Side-chain edits in a nanobody directed at a YgiT-type zinc finger protein

The target was a YgiT-type zinc finger domain-containing protein from Lentisphaerota, possibly represented here by a single domain. Its site combined a cysteine-bearing N-terminal loop with neighbouring strands and a helical segment. The binder was a 123-residue nanobody, and both chains were numbered sequentially rather than by an antibody convention. All structures and binding effects were predicted by computation, and none was measured.

Target sequence: MICDNCGKNRAFKRKMTHSYGKGKNLVLIENIPVIDCPDCGEQVLTSDTLKEIENIRKGGDKQLKQRFIPVAQFA

Starting nanobody sequence: QVQLQESGGGLVQAGGSLRLSCAASERISSFAKIGWFRQAPGREREFLAQIRLSTGSTYYAESVKDRTTISRDNAKNTVYLEMNNLNADDTGIYFCAAYQYLPGGWNIKVAYWGQGTQVTVSS

Predicted structure:
Amino acid sequence: MICDNCGKNRAFKRKMTHSYGKGKNLVLIENIPVIDCPDCGEQVLTSDTLKEIENIRKGGDKQLKQRFIPVAQFA
Amino acid sequence: QVQLQESGGGLVQAGGSLRLSCAASERISSFAKIGWFRQAPGREREFLAQIRLSTGSTYYAESVKDRTTISRDNAKNTVYLEMNNLNADDTGIYFCAAYQYLPGGWNIKVAYWGQGTQVTVSS
């Protein structure tokens, strides 16, 4: 698809994982749809996708899947 | 919530010019960039021009760069598109889009789109 930043026909849809919050309040959101251009590095999501992320962060459903995640910290 | 409203469309004679406005609901300096696009029936949306709001740097699609100007007015929260020497192929719906960086530092932008304004070029 055409990239909105560089105009080349190299952009493609992909899924990403993004984290929100800190420490014990960290939430991972998987399968976020983004448009990615490998030529210029532009990454864009729609405002509808952002609204869905905000609804998730506001606690629309308390049945979030739980996982144990190893954490490493630099000093 | 970011809202964009295009205006200035309508009927234009071939060989004429257009000047479109994109009014934003917040200060345009808060966006990374604003761009103009158009869509003819049955075709994919086509990039025309963009302006980076921190620097004022502009970028144009090769097909229209010799007759197109994008500009801004920070006081009016508005970005403009001027295009000269119009022809029938310029008929379509013209959209502006504003891009904000997503908080969290991953260099990802959120695109907000206006509803579009119709431009019709007649002979």

In the starting model, the binder's Lys33 (CDR1), Phe37 (framework), Arg52 and Tyr59 (both CDR2) met the target's loop at Asp4, Asn5 and Cys6. In CDR3, Lys109 and Ala111 formed backbone hydrogen bonds with the target's Gln43, Leu45 and Ser47, while Ile108 and Val110 packed alongside. Each mutant was made from, and compared with, the best design so far, termed the reference.

(1) Incorporating phenylalanine in place of both Leu102 and Ile108 was predicted to reduce affinity. Of these CDR3 residues, Leu102 had only grazed the target's Tyr20, Leu45 and Leu50, whereas Ile108 had packed against Met16, Gln43 and Leu45. The mutant could not be placed reliably on the target. The rings may have been too bulky, though neither edit was tested alone.

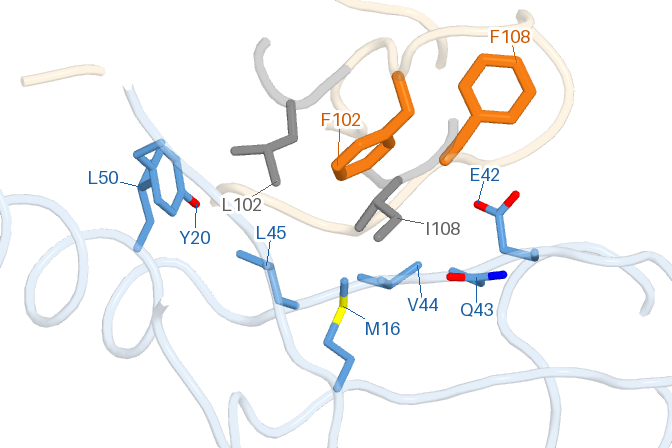
Phe102 and Phe108 overlaid on the reference pose near the target's Met16, Leu45 and Leu50, with old side chains gray, new ones orange and target residues blue. Each close-up shows one of several predicted models, with close polar atoms joined by dashes; the text follows the consensus of the predictions, so the two can differ.

(2) With valine in place of Ile108 and arginine in place of Tyr112, predicted binding fell. The first edit trimmed a methyl group beside the target's Met16, and the second exchanged a CDR3 ring resting on the target's Ser47 for a flexible, charged chain. The modelled complex was too uncertain to apportion the loss.

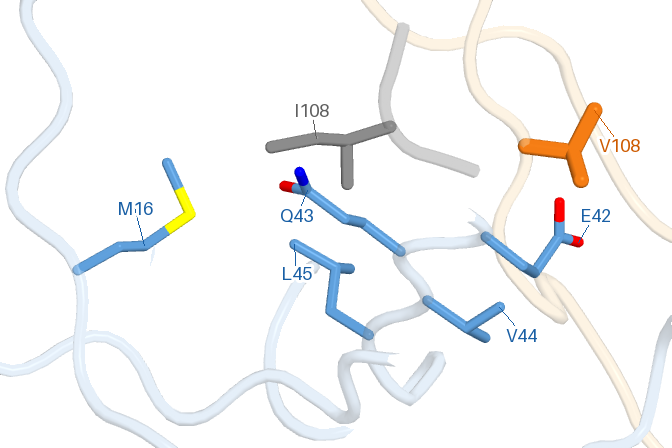
Valine in place of Ile108, overlaid on the reference pose beside the target's Met16, Gln43 and Leu45.

(3) Against the reference, the mutant with arginine in place of Lys33 and phenylalanine in place of Tyr99 won on predicted affinity by a wide margin. Arg33 kept lysine's hydrogen bond to the target's Asn5 and salt bridge to Glu42, while also packing on Asn5 and bonding to the Asp4 backbone, plausibly because a guanidinium group can reach more acceptors. In CDR3, Phe99 replaced tyrosine's hydrogen bond to Asp4 with packing and stayed against Val44. The binder's Phe47 also gained contact with the target's Gly7. The edits shared the credit, and both were carried forward.

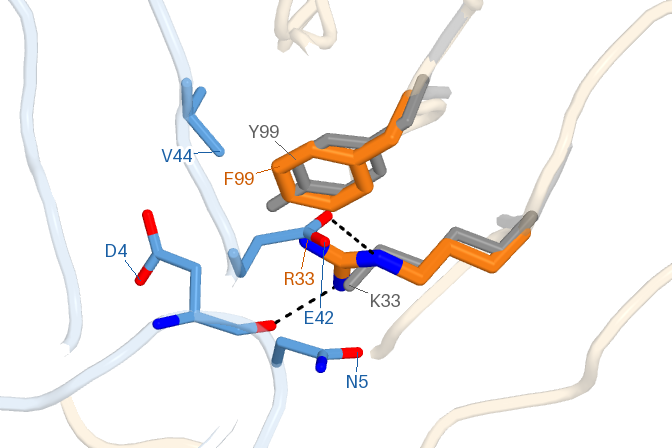
Arg33 and Phe99, replacing lysine and tyrosine, with the target's Asp4, Asn5, Glu42 and Val44.

(4) Judged against the new reference, asparagine in place of Phe99 with isoleucine in place of Val110 conferred greatly diminished binding in the prediction. No dependable complex emerged. A small amide would probably cover the target's Asp4 and Val44 poorly, but the larger side chain at 110 could also have contributed.

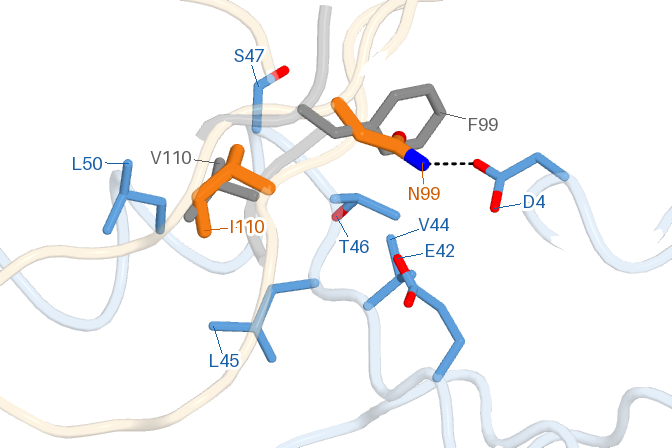
Asn99 and Ile110, replacing phenylalanine and valine, with the target's Asp4, Val44, Leu45 and Leu50.

(5) Incorporating isoleucine in place of Val110 alone was predicted to reduce affinity. Isoleucine packed against the same target residues as valine, namely Leu45, Ser47 and Leu50, so the contacts did not explain the loss. The milder outcome suggested that Asn99 had added to the previous mutant's deficit.

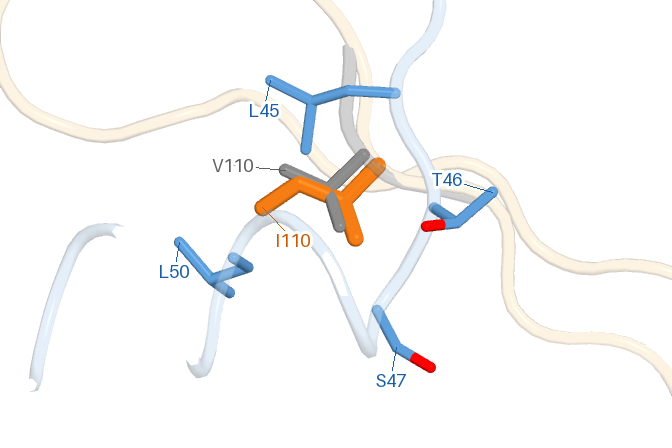
Isoleucine in place of Val110, beside the target's Leu45, Ser47 and Leu50.

(6) With serine in place of Arg33 and asparagine in place of Tyr112, predicted binding fell steeply, and the binder's position became uncertain. Serine was presumably too short to span the target's Asp4, Asn5 and Glu42, and it had no charge for a salt bridge. The ring against Ser47 was removed at the same time, so the effects could not be separated.

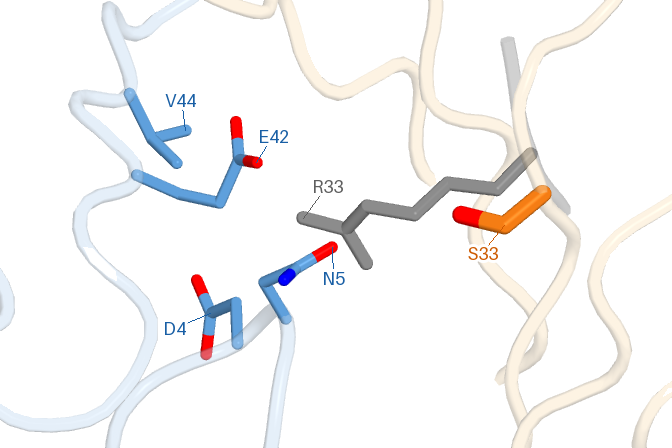
Serine in place of Arg33, near the target's Asp4, Asn5 and Glu42.

(7) Against the reference, the mutant with isoleucine in place of Leu53 and valine in place of Ile108 won on predicted affinity. The binder's position 53, in CDR2, had no stable contact with either side chain. Val108 retained the target's Met16, Gln43 and Leu45 and added Val44, while the binder's Trp106 gained packing on Leu45. The smaller residue may have let CDR3 settle closer, although an indirect effect of the CDR2 edit could not be excluded. Both edits entered the reference.

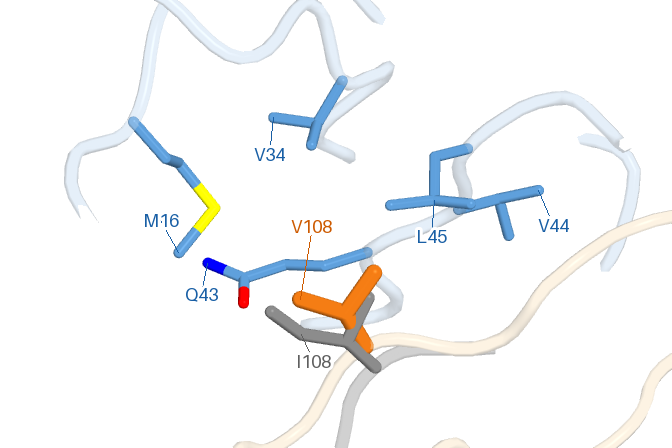
Valine in place of Ile108, among the target's Met16, Gln43, Val44 and Leu45.

(8) Judged against that reference, glycine in place of Pro103 conferred improved binding in the prediction. Neither residue touched the target consistently, but the binder's framework Glu44 gained a hydrogen bond to the backbone of the target's Ile2. Removing proline's constraint may have allowed CDR3 to relax, an explanation the contacts could not establish. Gly103 was retained.

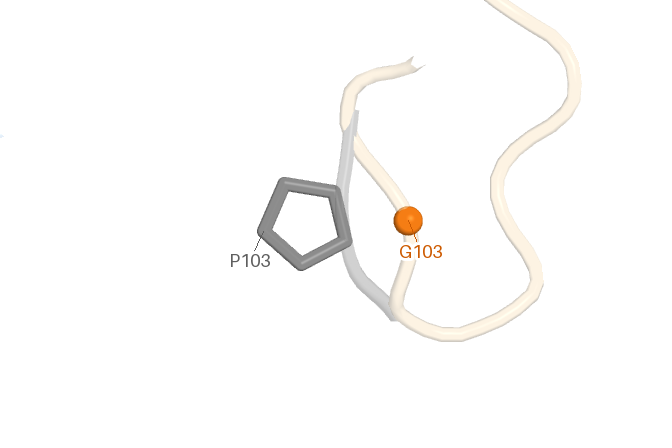
Glycine in place of Pro103, with no target residue near enough to be drawn.

(9) Incorporating tyrosine in place of Leu102 was predicted to reduce affinity sharply. Leucine by then packed against the target's Leu45 and Leu50, and the mutant yielded no trustworthy binding geometry. Together with the earlier mutant containing Phe102, this suggested that the aliphatic patch accommodated a rigid aromatic ring poorly.

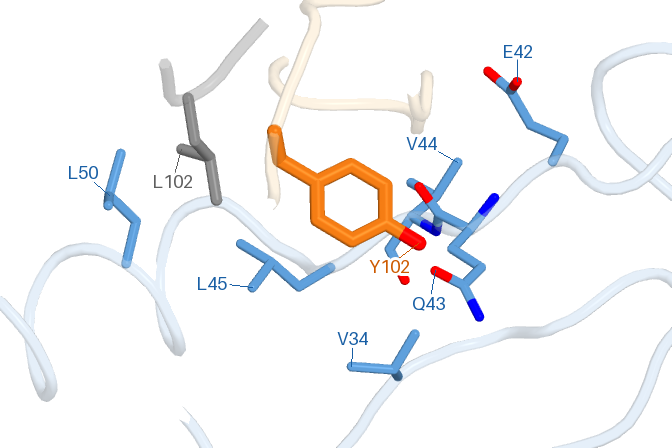
Tyrosine in place of Leu102, overlaid on the reference pose near the target's Val44, Leu45 and Leu50.

(10) With aspartate in place of Val108 and isoleucine in place of Val110, predicted binding fell heavily, and no reliable complex was obtained. Aspartate introduced a charge where valine had lain against the target's Met16, Val44 and Leu45, probably at a high cost in lost hydration. Ile110, however, had already been unfavorable alone.

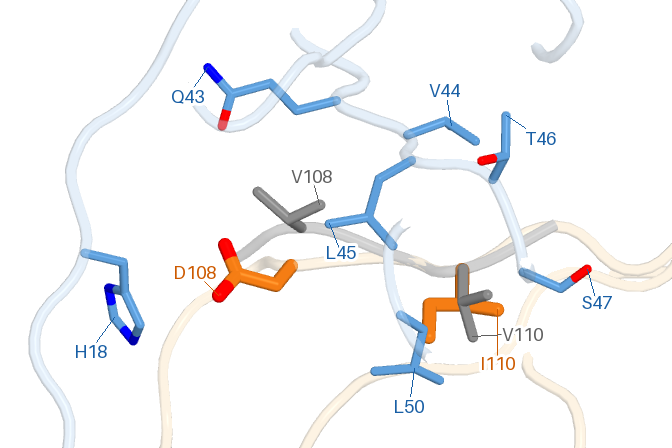
Asp108 and Ile110, each replacing valine, overlaid on the reference pose near the target's Val44, Leu45 and Leu50.

(11) Against the reference, the mutant with leucine in place of Phe99 lost on predicted affinity. Leucine kept the target's Val44 but traded Asp4 for Asn5 and Glu42. The binder's Arg33 lost its bond to the Asp4 backbone, and its Glu44 left Ile2. New contacts, from the binder's Trp106 to His18 and Ala111 to Asp4, did not compensate. The flat ring may have helped to position the target's N-terminal loop.

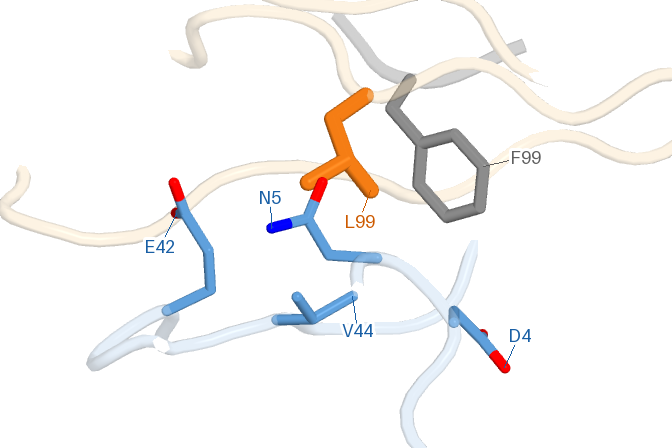
Leucine in place of Phe99, with the target's Asp4, Asn5, Glu42 and Val44.

(12) Judged against the reference, arginine in place of Tyr112 conferred much weaker binding in the prediction. Tyrosine had packed on the target's Ser47, whereas arginine merely brushed Ser47 and Leu50. The binder's Glu44 lost contact with Ile2 and its Leu102 with Leu45, although Trp106 and Ala111 gained hydrogen bonds to His18 and Ser47, respectively. The ring therefore seemed to steady more than its immediate surroundings, and its removal may also have explained the second mutant's loss.

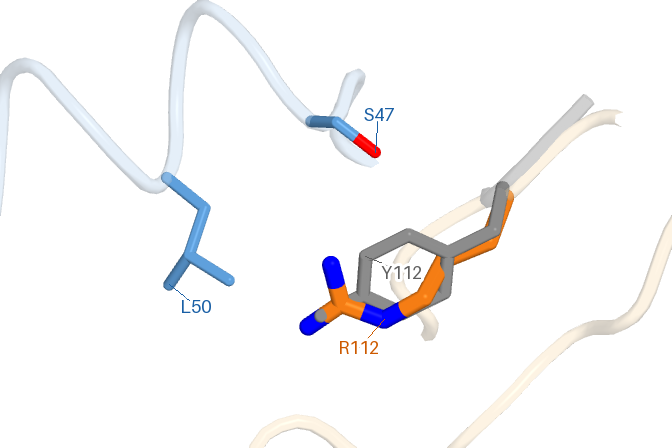
Arginine in place of Tyr112, near the target's Ser47 and Leu50.

(13) Incorporating tyrosine in place of Lys109 and leucine in place of Val110 was predicted to reduce affinity greatly, with no well-defined complex. Tyrosine could not reproduce lysine's salt bridge to the target's Glu42, and leucine altered the shape presented to Leu45 and Leu50. Either might have disturbed the backbone pairing between CDR3 and the target's strand.

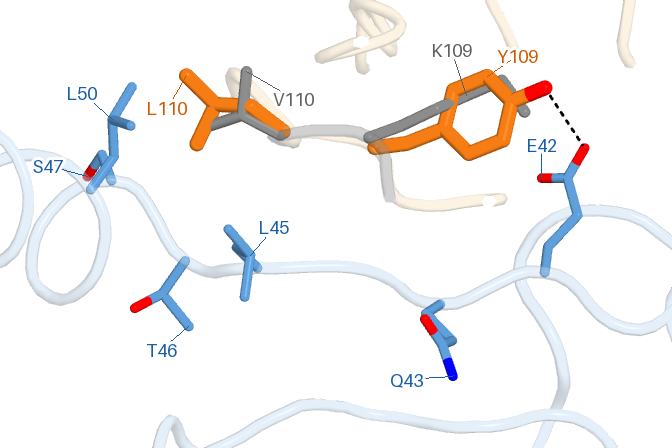
Tyr109 and Leu110, replacing lysine and valine, with the target's Glu42, Leu45 and Leu50.

(14) With threonine in place of Val108 and glutamate in place of Tyr112, predicted binding fell markedly. The model gave no dependable contacts to compare. One edit brought a hydroxyl to the largely nonpolar surface around the target's Met16 and Leu45, and the other again removed the ring from Ser47, so both were plausible causes.

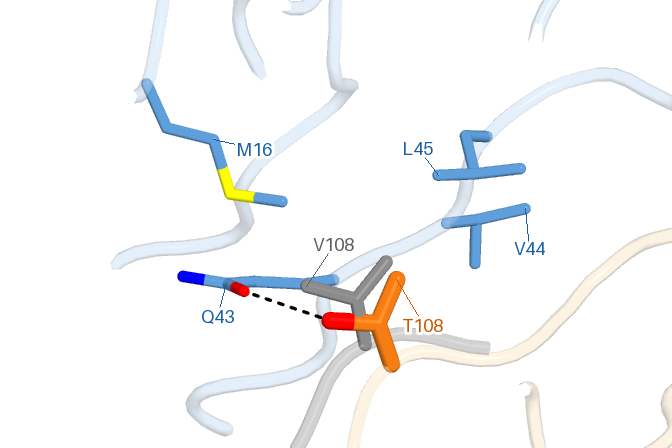
Threonine in place of Val108, beside the target's Met16, Val44 and Leu45.

(15) Against the reference, the mutant with leucine in place of Arg33 lost badly on predicted affinity and had no convincing placement. Leucine's side chain could neither donate hydrogen bonds to the target's Asp4 and Asn5 nor pair with Glu42. This single edit supported the inference that position 33 needed a long, positively charged donor.

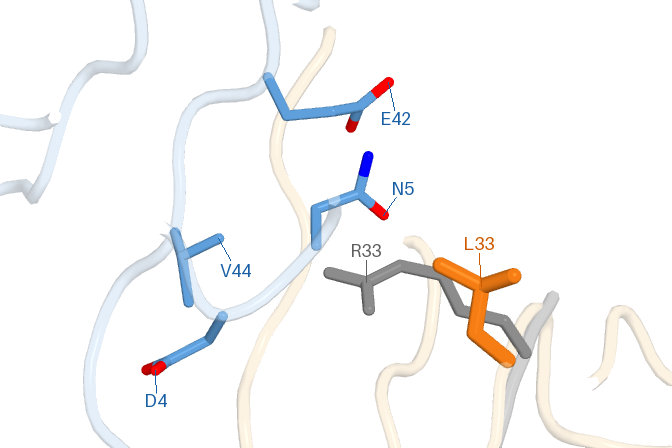
Leucine in place of Arg33, near the target's Asp4, Asn5 and Glu42.

(16) Judged against the reference, methionine in place of Tyr59 with isoleucine in place of Lys109 conferred diminished binding in the prediction. Met59 still packed on the target's Cys6 but lost tyrosine's hydrogen bond to its backbone. Ile109 preserved the backbone pairing and packed on Glu42 and Val44, without the salt bridge. Elsewhere, the binder's Asn107 gained a backbone hydrogen bond to Gln43, but its Glu44, Phe99 and Leu102 each lost a contact. Packing apparently did not replace the polar interactions, though neither edit was isolated.

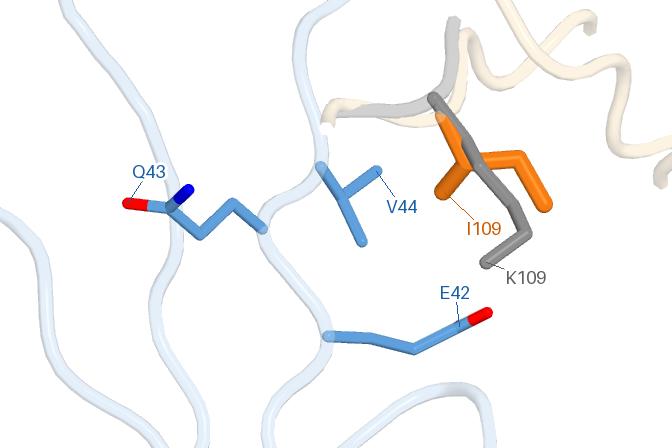
Isoleucine in place of Lys109, with the target's Glu42, Gln43 and Val44.

(17) Incorporating asparagine in place of Phe99 and serine in place of Lys109 was predicted to reduce affinity substantially. The binder's orientation was left unresolved. Together, these short polar residues removed the ring over the target's Val44 and a positive charge beside Glu42, and either loss could have mattered.

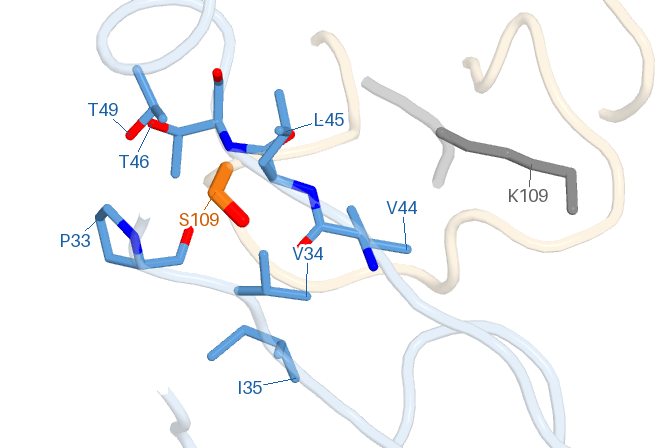
Serine in place of Lys109, overlaid on the reference pose near the target's Val34, Val44 and Leu45.

(18) With glycine in place of Phe99 and threonine in place of Val108, predicted binding fell far below the reference, without a credible pose. Glycine left no side chain to meet the target's Asp4 and Val44, while threonine made another partner of Val44 more polar. Their shares of the loss were unknown.

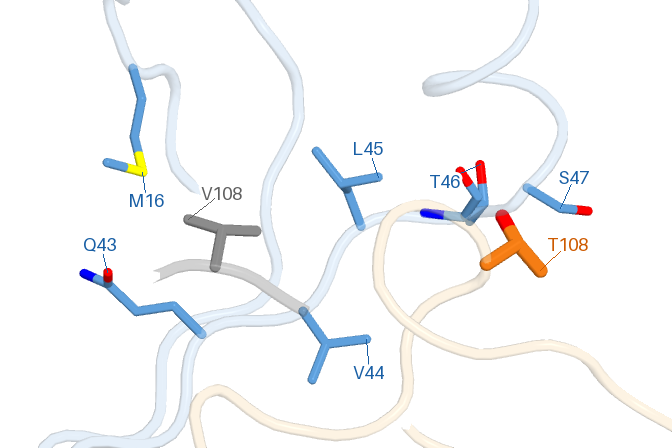
Threonine in place of Val108, overlaid on the reference pose near the target's Met16, Val44 and Leu45.

(19) Against the reference, the mutant with only threonine in place of Val108 lost on predicted affinity. Threonine kept the target's Gln43, Val44 and Leu45 but not Met16. The binder's Trp106 traded packing on Leu45 for a hydrogen bond to His18, and its Glu44 separated from Ile2. Since threonine and valine are similar in shape, polarity was the likely cause. The steeper losses of the paired Thr108 mutants implicated Glu112 and Gly99 as well.

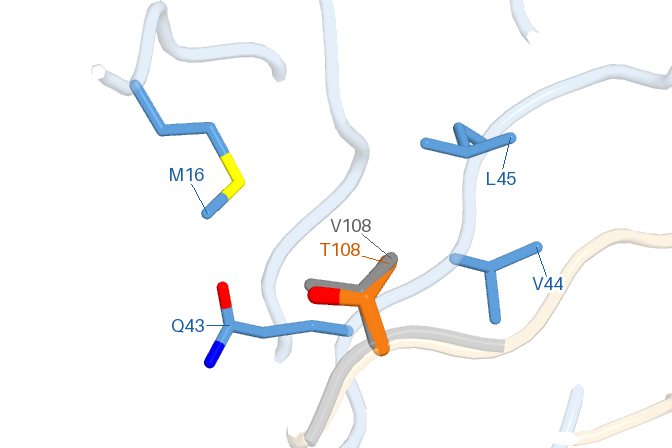
Threonine in place of Val108, with the target's Met16, Gln43, Val44 and Leu45.

The best design overall was the eighth mutant, carrying Arg33, Ile53, Phe99, Gly103 and Val108. Its predicted binding was far better than that of the starting nanobody, and its interface was modelled with confidence.

Final nanobody sequence: QVQLQESGGGLVQAGGSLRLSCAASERISSFARIGWFRQAPGREREFLAQIRISTGSTYYAESVKDRTTISRDNAKNTVYLEMNNLNADDTGIYFCAAFQYLGGGWNVKVAYWGQGTQVTVSS

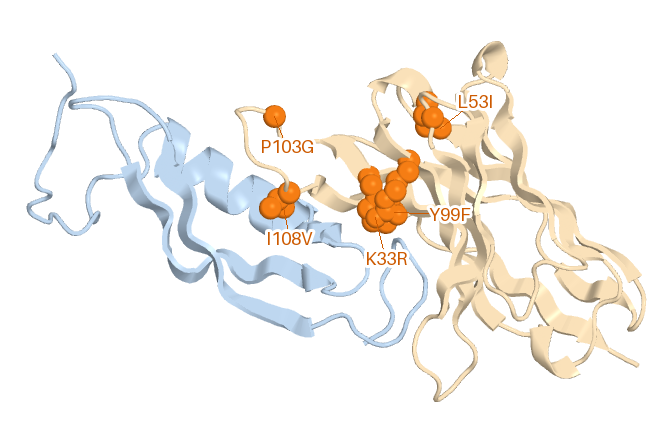
The final complex, with the target pale blue, the binder pale orange and side chains differing from the start shown as orange spheres.

Taken together, the predictions favored polar recognition of the target's N-terminal loop and Glu42. This meant a long, positive side chain at binder position 33, with arginine in the best design, and phenylalanine at 99 against Asp4 and Val44. Tyr59 and Lys109 appeared worth keeping for their bonds to the Cys6 backbone and Glu42, although they were changed only in combinations.

Along the target's strand and helix, the predictions favored CDR3 backbone pairing flanked by compact, nonpolar side chains: valine at 108 and 110, and leucine at 102. Tyrosine at 112 suited Ser47, and glycine was preferred to proline at 103. The binder's Trp106, never edited, covered a broad patch that included the target's Met16, His18, Tyr20 and Leu45. The changes to avoid, by these predictions, were loss of the charge at 33 or the rings at 99 and 112, an aromatic residue at 102, polarity at 108 and added bulk at 110.